# A nanobody against the helix and strand surface of thioredoxin

The binder covers a surface of Bacteroidota thioredoxin where an exposed strand runs between hydrophobic patches on neighbouring helices, with charged side chains among them.

Target sequence: MSSFKELTNSDTPVLIDFFATWCGPCQTMMPVLEQLKEDLGDQVRILKIDVDKNKALATKFSIRGVPAFLIFKNGKQVWKGAGVQPLHELKAQIEKAS

Starting nanobody: QVQLVESGGGLVQAGGSLRLSCAASGSISRIRSMGWYRQAPGKQRELVAAISSGGGTKYADSVKGRFTISRGNAKNTVYLQMNSLSVEDTAVYYCAARVPVGDSPYLPGATEPYWGQGTQVTVSS

Backbone model:
Amino acid sequence: MSSFKELTNSDTPVLIDFFATWCGPCQTMMPVLEQLKEDLGDQVRILKIDVDKNKALATKFSIRGVPAFLIFKNGKQVWKGAGVQPLHELKAQIEKAS
Amino acid sequence: QVQLVESGGGLVQAGGSLRLSCAASGSISRIRSMGWYRQAPGKQRELVAAISSGGGTKYADSVKGRFTISRGNAKNTVYLQMNSLSVEDTAVYYCAARVPVGDSPYLPGATEPYWGQGTQVTVSS
Repeated sequence: MSSFKELTNSDTPVLIDFFATWCGPCQTMMPVLEQLKEDLGDQVRILKIDVDKNKALATKFSIRGVPAFLIFKNGKQVWKGAGVQPLHELKAQIEKAS
Repeated sequence: QVQLVESGGGLVQAGGSLRLSCAASGSISRIRSMGWYRQAPGKQRELVAAISSGGGTKYADSVKGRFTISRGNAKNTVYLQMNSLSVEDTAVYYCAARVPVGDSPYLPGATEPYWGQGTQVTVSS
């Protein structure tokens, strides 16, 4: 069984995309995440988490709106970004965490 | 991990048809859904069609009645039959898959997205 703690305790940086089905701006992140994964390959793992199905987790990390992003490495949060994020910022933060 | 490979794109005249294929490989037994997205120059990525593991389908309004998504016999392949194509259908078409991240009760509905490299569909008038 994979818990949030188990999934984020990884030497490979894990980018968490908090989204909601009602969130229009969340859709604009899909091509950005696609390009990020193409550029970085196995240097990043991307997980999508629906805040309406995971309210306690969203509260724990103070996710007040969507989209929102966390980066974890080896069980530790190394970055948080609120709102829509440009590719270069996500890429820089993943590379910094690597 | 899951790898997705698209095929079947190309150049076609308006009114024509194309059939796109997407084959998934790797840890495929748990794929929740597969589908097709497209992105035209200067436009946002949009869902074209999706099919769930239970067989349910969803289509964008702009393609209803013209496009049909279906699954192959092996369950790890999906097809997009595109009929009555118009210039407005010109785009890069991407196969996508959503895979549950474990069956943990701690992360209901959490998924890992996978994408193919995309295949160009160009409709000439």

Numbering is sequential along each chain and follows no antibody scheme. All structures and outcomes here are computed, and none reflects a measured affinity.

In the starting design, CDR3 follows the target strand: binder Thr111 pairs backbone to backbone with target Lys48, and binder Glu112 forms a salt bridge with target Arg45. The binder's framework, including Trp115, meets the target helix around Glu34. Each trial is compared with the parent, the best design up to that point.

## CDR3 between the target's N-terminus and strand

Trial 1, Asp103Gly/Pro108Asp/Thr111Ser, is predicted to be very damaging. In the parent, binder Asp103 rests against target Met1, and binder Pro108 hydrogen-bonds through its backbone to target Asn54. The variant cannot be placed reliably, so its contacts are unknown. All three substitutions allow more backbone freedom, which may loosen the loop.

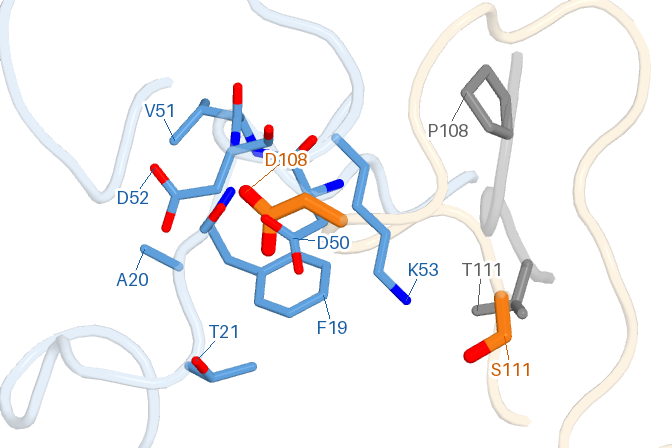
Pro108Asp/Thr111Ser overlaid on the parent's pose near target Phe19, Asp50 and Lys53, with old side chains gray, new ones orange and target residues blue. Dashes in these pictures mark polar contacts in a single prediction; the text goes by what most predictions agree on, which may be fewer bonds.

Trial 2, Asp103Ile/Pro108His/Ala110Glu, scores far below the parent. Binder Ala110 originally just grazes target Lys48 and Ile49. Glutamate might seem a partner for that lysine, but no dependable complex emerges, and its effect cannot be separated from the other changes.

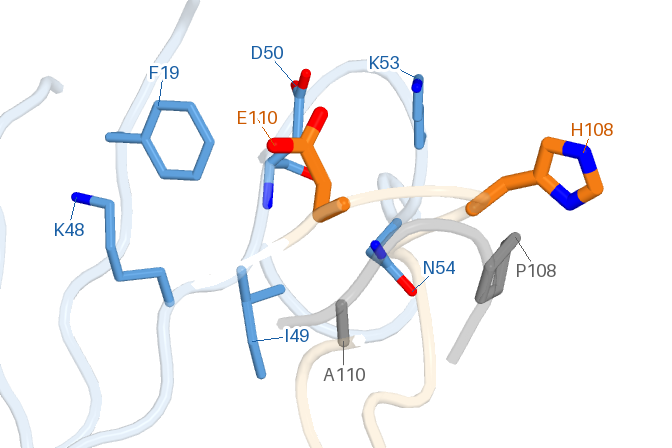
Pro108His/Ala110Glu overlaid on the parent's pose beside target Lys48, Ile49 and Asn54.

Trial 3, Asp103Met/Pro108Asp/Ala110Asp, gives a large predicted loss. Two carboxylates enter the stretch that faced target Ile49 and Asn54, and the binding mode becomes uncertain. Stripping water from these charges could be costly.

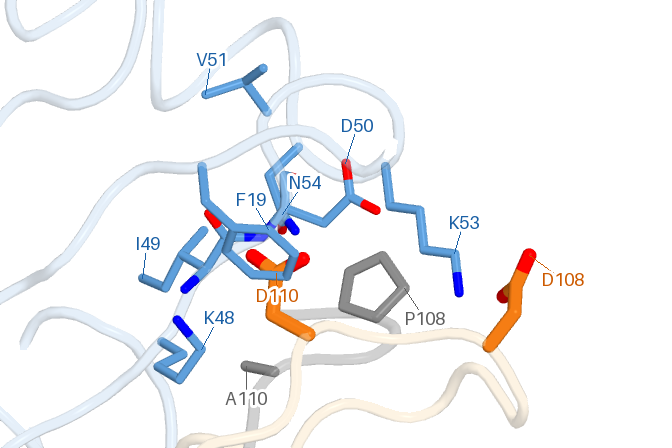
Pro108Asp/Ala110Asp on the parent's pose, with target Ile49, Asp50 and Asn54.

Trial 4, Asp103Trp/Leu107Thr/Thr111Gln, is expected to reduce affinity sharply. Binder Leu107 lies against target Phe4 in the parent, a hydrophobic contact that the shorter, polar threonine would probably weaken. The variant's geometry is too uncertain to confirm this.

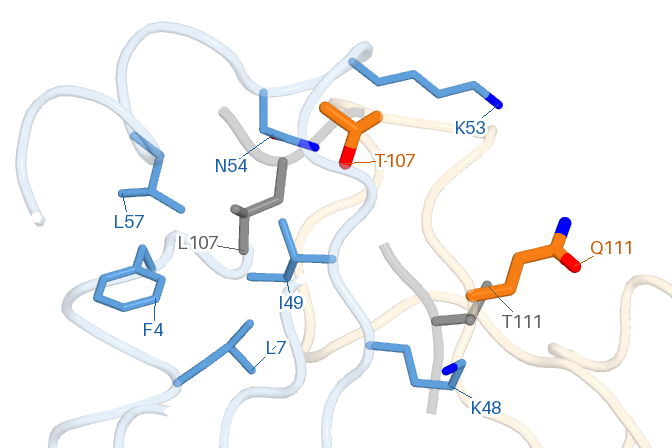
Leu107Thr/Thr111Gln superimposed on the parent's pose near target Phe4, Leu7 and Lys48.

Trial 5, Val101Leu/Gly109Tyr/Ala110Tyr, also scores far below the parent. Binder Val101 originally contacts target Leu7 and Leu47, while binder Gly109 skims target Lys53. The variant has no trustworthy placement, perhaps because two aromatic rings crowd a stretch that held very small residues.

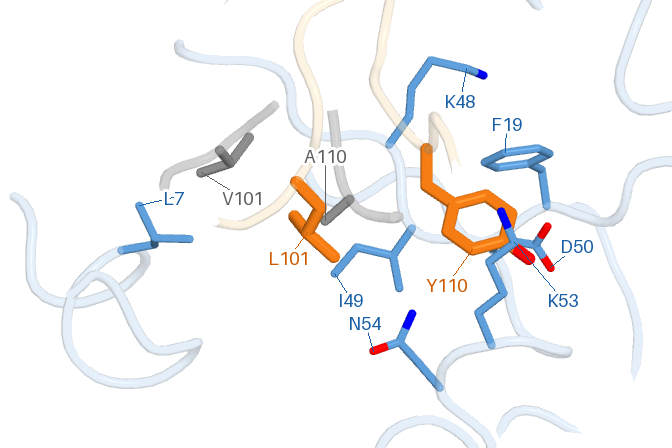
Val101Leu/Ala110Tyr on the parent's pose, with target Leu7, Lys48 and Ile49.

Trial 6, Arg98Leu/Gly102Ser/Ala110Ile, brings a large predicted gain. Binder Ile110 reaches target Leu7, Ile49 and Leu57, a hydrophobic cluster that alanine left mostly uncovered. Binder Leu98 settles against target Lys48, where arginine made only glancing contact and carried the same charge. Binder Ser102 has no lasting partner.

Elsewhere, binder Tyr37 picks up target Met30 and Pro31, and binder Leu107 adds target Ser3, while binder Val101 loses target Leu47. Better nonpolar packing is the likely benefit, although no substitution is isolated. All three carry forward in the new parent.

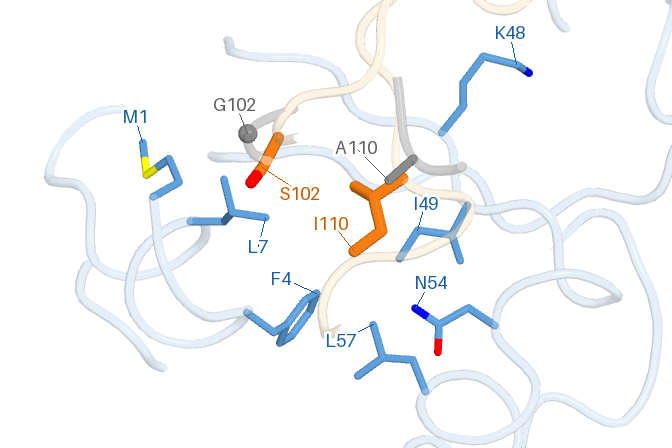
Ala110Ile/Gly102Ser with target Met1, Leu7, Ile49 and Leu57.

## The strand pairing and the CDR2 edge

Trial 7, Lys58Asn/Leu98Gly/Pro108Ala, is predicted to be strongly damaging. In CDR2, Lys58 hydrogen-bonds to the backbone of target Thr21 and leans on target Gln27, whereas asparagine only brushes the latter. Binder Gly98 gives up the contact with target Lys48, and binder Ala108 loses the bond to target Asn54.

Binder Thr111 also loses a hydrogen bond to the strand, and binder Glu112 its packing against target Arg45. Binder Trp115 trades contact with target Leu33 for a hydrogen bond to target Glu34. Such scattered changes suggest a less well seated CDR3.

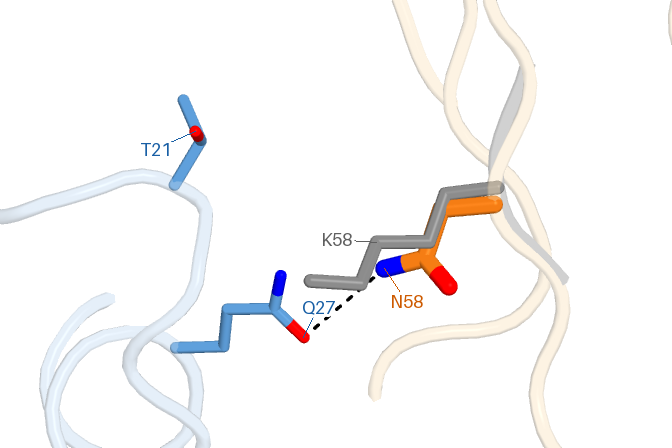
Lys58Asn beside target Thr21 and Gln27.

Trial 8, Leu107Gln/Thr111Val/Glu112Asp, produces a steep predicted loss. The parent's Thr111 holds the backbone of target Lys48 through both its main chain and its hydroxyl, and valine lacks that hydroxyl. Aspartate shortens the reach to target Arg45, while glutamine brings polarity toward target Phe4 and Leu7. Without a reliable model of the complex, each remains only a possible cause.

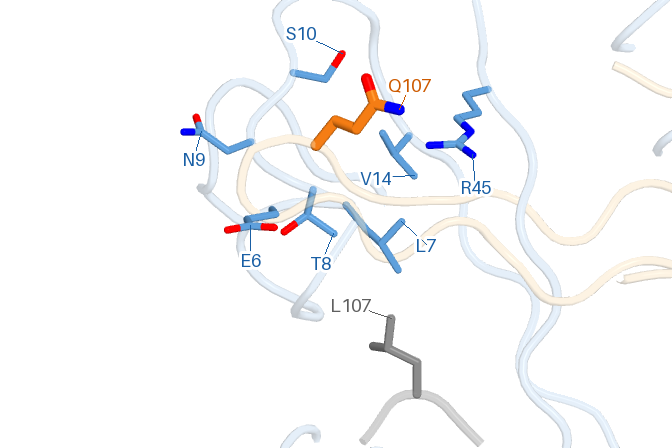
Leu107Gln overlaid on the parent's pose, with target Glu6, Leu7 and Thr8.

Trial 9, Ser102Asp/Leu107Asp/Thr111Arg, is expected to reduce affinity greatly. The parent's Leu107 covers target Ser2, Ser3, Phe4 and Leu7, a partly hydrophobic patch that probably suits aspartate poorly. Arginine would also put positive charge near target Lys48. The new contacts are unresolved.

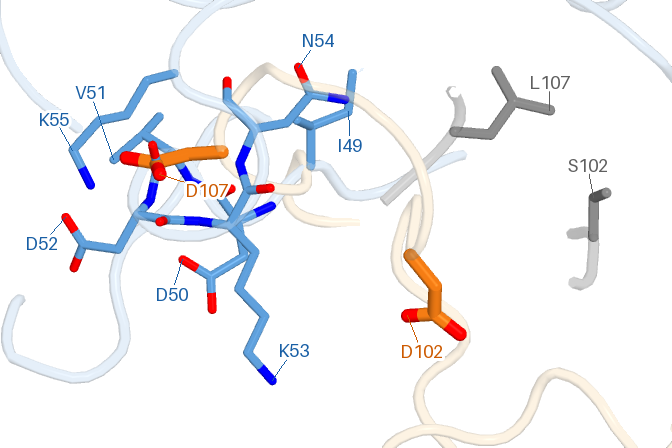
Leu107Asp/Ser102Asp on the parent's pose, with target Ile49 through Lys55.

Trial 10, Lys58His/Gly109Glu/Glu112Trp, scores far below the parent. Binder Gly109 normally makes a backbone hydrogen bond with target Asp50, so glutamate here could meet a like charge. Tryptophan cannot keep the salt bridge to target Arg45. The variant finds no convincing orientation.

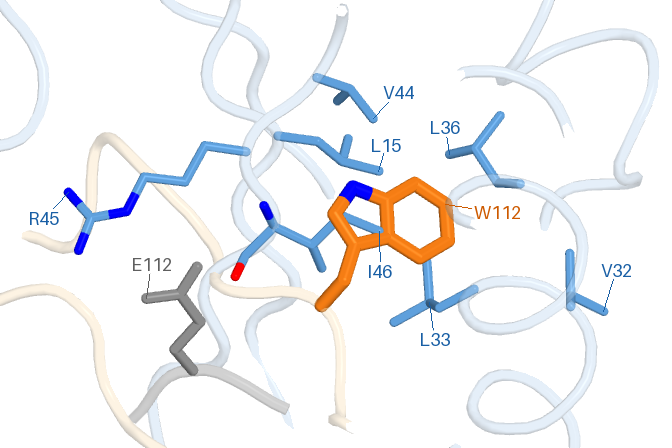
Glu112Trp superimposed on the parent's pose near target Val44, Arg45 and Ile46.

Trial 11, Val101Ile/Gly109Thr/Pro113Ala, is predicted to be highly damaging. In the parent, Val101 touches target Leu7, and binder Pro113 nests among target Met30, Ile46 and Lys48. Alanine offers less surface than proline, and branched threonine may resist the backbone shape that glycine allows. The variant's placement is too doubtful to tell.

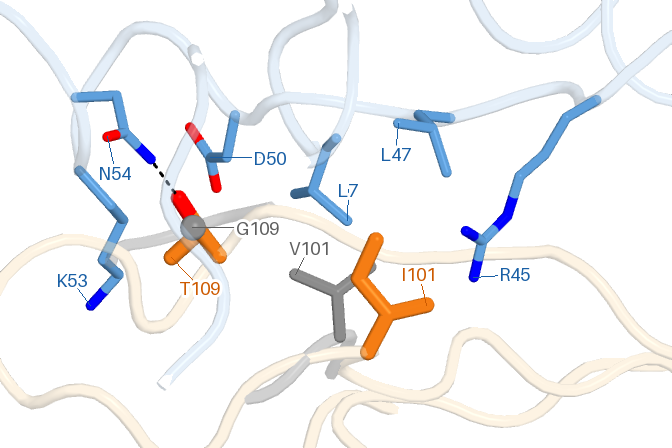
Gly109Thr/Val101Ile with target Leu7, Leu47, Asp50 and Asn54.

Trial 12, Leu98Glu/Gly109Asp/Thr111Met, is a large predicted loss. Binder Glu98 gains a salt bridge with target Lys48, but binder Asp109 gives up the backbone bond to target Asp50 for faint contacts. Binder Met111 keeps the main-chain pairing with target Lys48 and loses the hydroxyl's bond. The nanobody shifts, separating its Tyr37 from target Pro31 and breaking the bond from its Pro108 to target Asn54. A new charge pair apparently cannot offset this poorer fit.

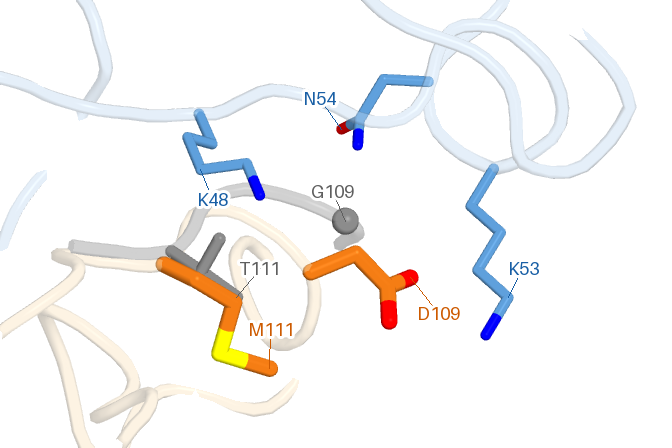
Gly109Asp/Thr111Met beside target Lys48, Lys53 and Asn54.

## The CDR1 and CDR2 rim and the flanks of CDR3

Trial 13, Lys58His/Val101Tyr/Glu112His, is expected to reduce affinity substantially. Histidine at binder position 112 removes the negative partner of target Arg45, and tyrosine may be too bulky beside target Leu7. No credible arrangement is available to check either explanation.

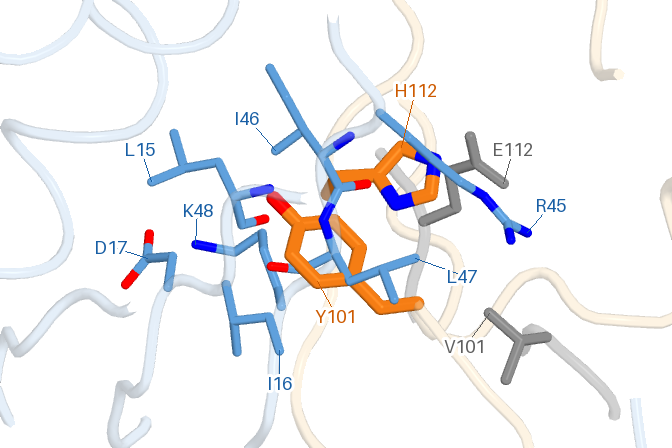
Val101Tyr/Glu112His on the parent's pose, with target Arg45, Leu47 and Lys48.

Trial 14, Arg32Tyr/Lys58Tyr/Val101Thr, scores far below the parent. Arg32 in CDR1 sits near the like charge of target Lys53, which tyrosine should relieve. However, the lysine that bonds to target Thr21 is gone, and a polar threonine replaces the valine beside target Leu7. The modelled complex is unreliable, leaving the cause open.

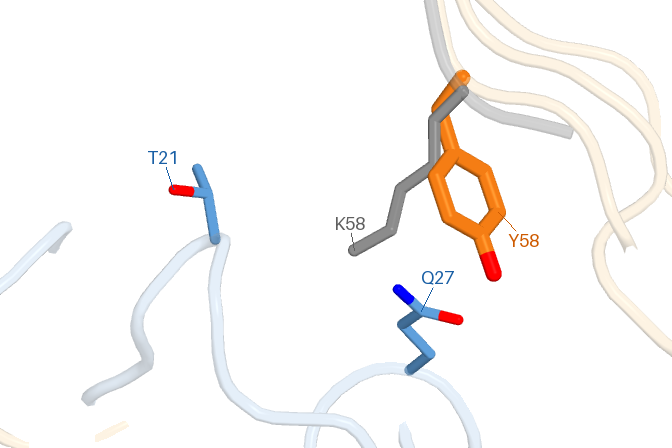
Lys58Tyr overlaid on the parent's pose beside target Thr21 and Gln27.

Trial 15, Arg32Lys/Pro108Glu/Glu112Asp, is predicted to be severely damaging. Lysine retains the positive charge near target Lys53, glutamate removes the proline's restraint near target Asn54, and aspartate may fall short of target Arg45. These are inferences from the parent, since the variant's contacts cannot be assigned.

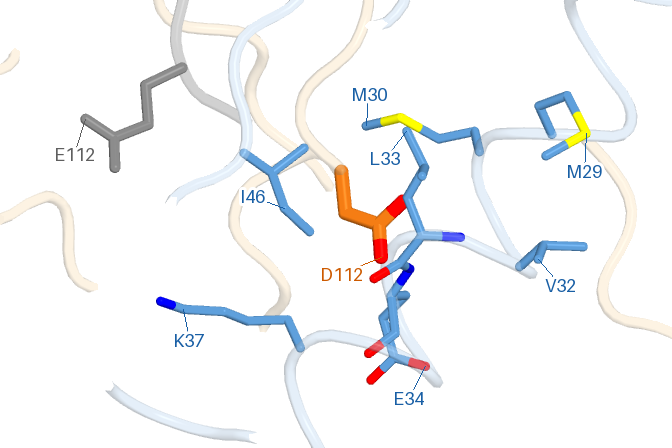
Glu112Asp on the parent's pose, with target Leu33, Glu34 and Ile46.

Trial 16, Arg32Gln/Lys58Asn/Val101Leu, is predicted to be advantageous. Neutral binder Gln32 rests against target Lys53, and the longer binder Leu101 spans target Leu7 and Leu47. Binder Leu98 also gains target Phe19. In exchange, binder Asn58 loses the bond to target Thr21, and binder Ile110, Glu112 and Trp115 lose packing against target Leu7, Arg45 and Lys37, respectively, though the salt bridge persists.

Reduced repulsion and better hydrophobic reach plausibly outweigh those losses, and all three substitutions are kept. Val101Leu and Lys58Asn also appear in trials 5 and 7, respectively, so a poor combination need not rule out its members.

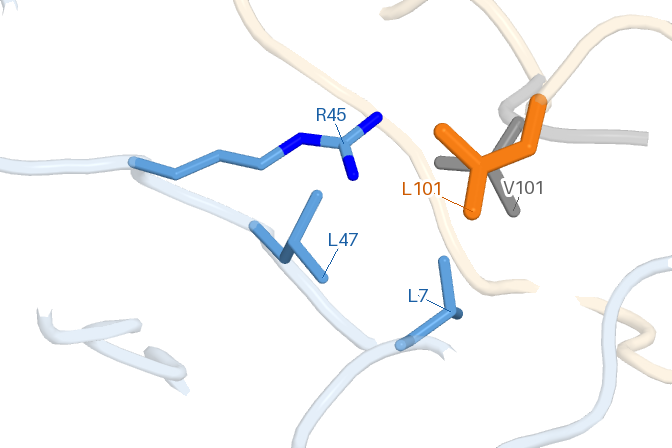
Val101Leu with target Leu7, Arg45 and Leu47.

## The whole interface

The best design overall is that of trial 16. It carries Arg32Gln/Lys58Asn/Arg98Leu/Val101Leu/Gly102Ser/Ala110Ile and scores far above the start.

Final nanobody: QVQLVESGGGLVQAGGSLRLSCAASGSISRIQSMGWYRQAPGKQRELVAAISSGGGTNYADSVKGRFTISRGNAKNTVYLQMNSLSVEDTAVYYCAALVPLSDSPYLPGITEPYWGQGTQVTVSS

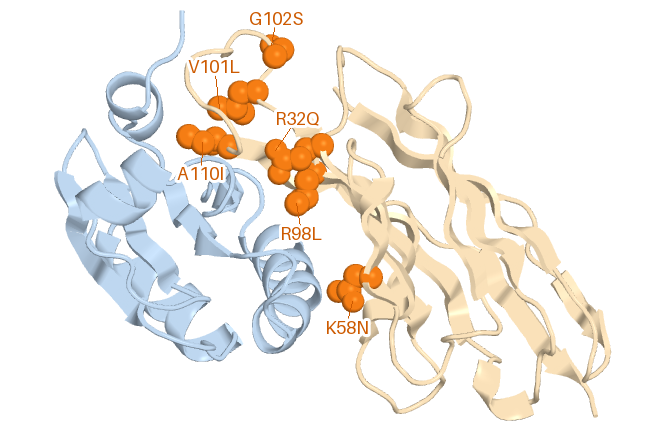
The final complex, with the target pale blue, the binder pale orange and side chains that differ from the start as orange spheres.

The predictions favor a CDR3 that hydrogen-bonds along the target strand and the loop after it. Binder Pro108, Gly109 and Thr111 hold target Asn54, Asp50 and Lys48, respectively, and appear to need a rigid ring, no side chain and a small hydroxyl-bearing side chain. Binder Glu112 supplies a long acidic partner for target Arg45.

Around this core, the favored side chains are aliphatic: binder Leu98 against target Phe19, Met30 and Lys48, binder Leu101 and Leu107 around target Leu7, and binder Ile110 against target Ile49 and Leu57. Binder Tyr37, Pro113 and Trp115 cover the helix around target Met30, while the binder's own Arg45 pairs with target Glu34. At the rim, neutral binder Gln32 suits target Lys53, and binder Asp103 hydrogen-bonds to target Ser2.

Because substitutions come in groups, each preference is an inference. Taken together, the predictions argue against replacing binder Pro108, Gly109, Thr111 or Glu112, making position 107 polar, placing acidic or aromatic residues at 110, or accepting a new salt bridge at the expense of the hydrogen bonds along the strand.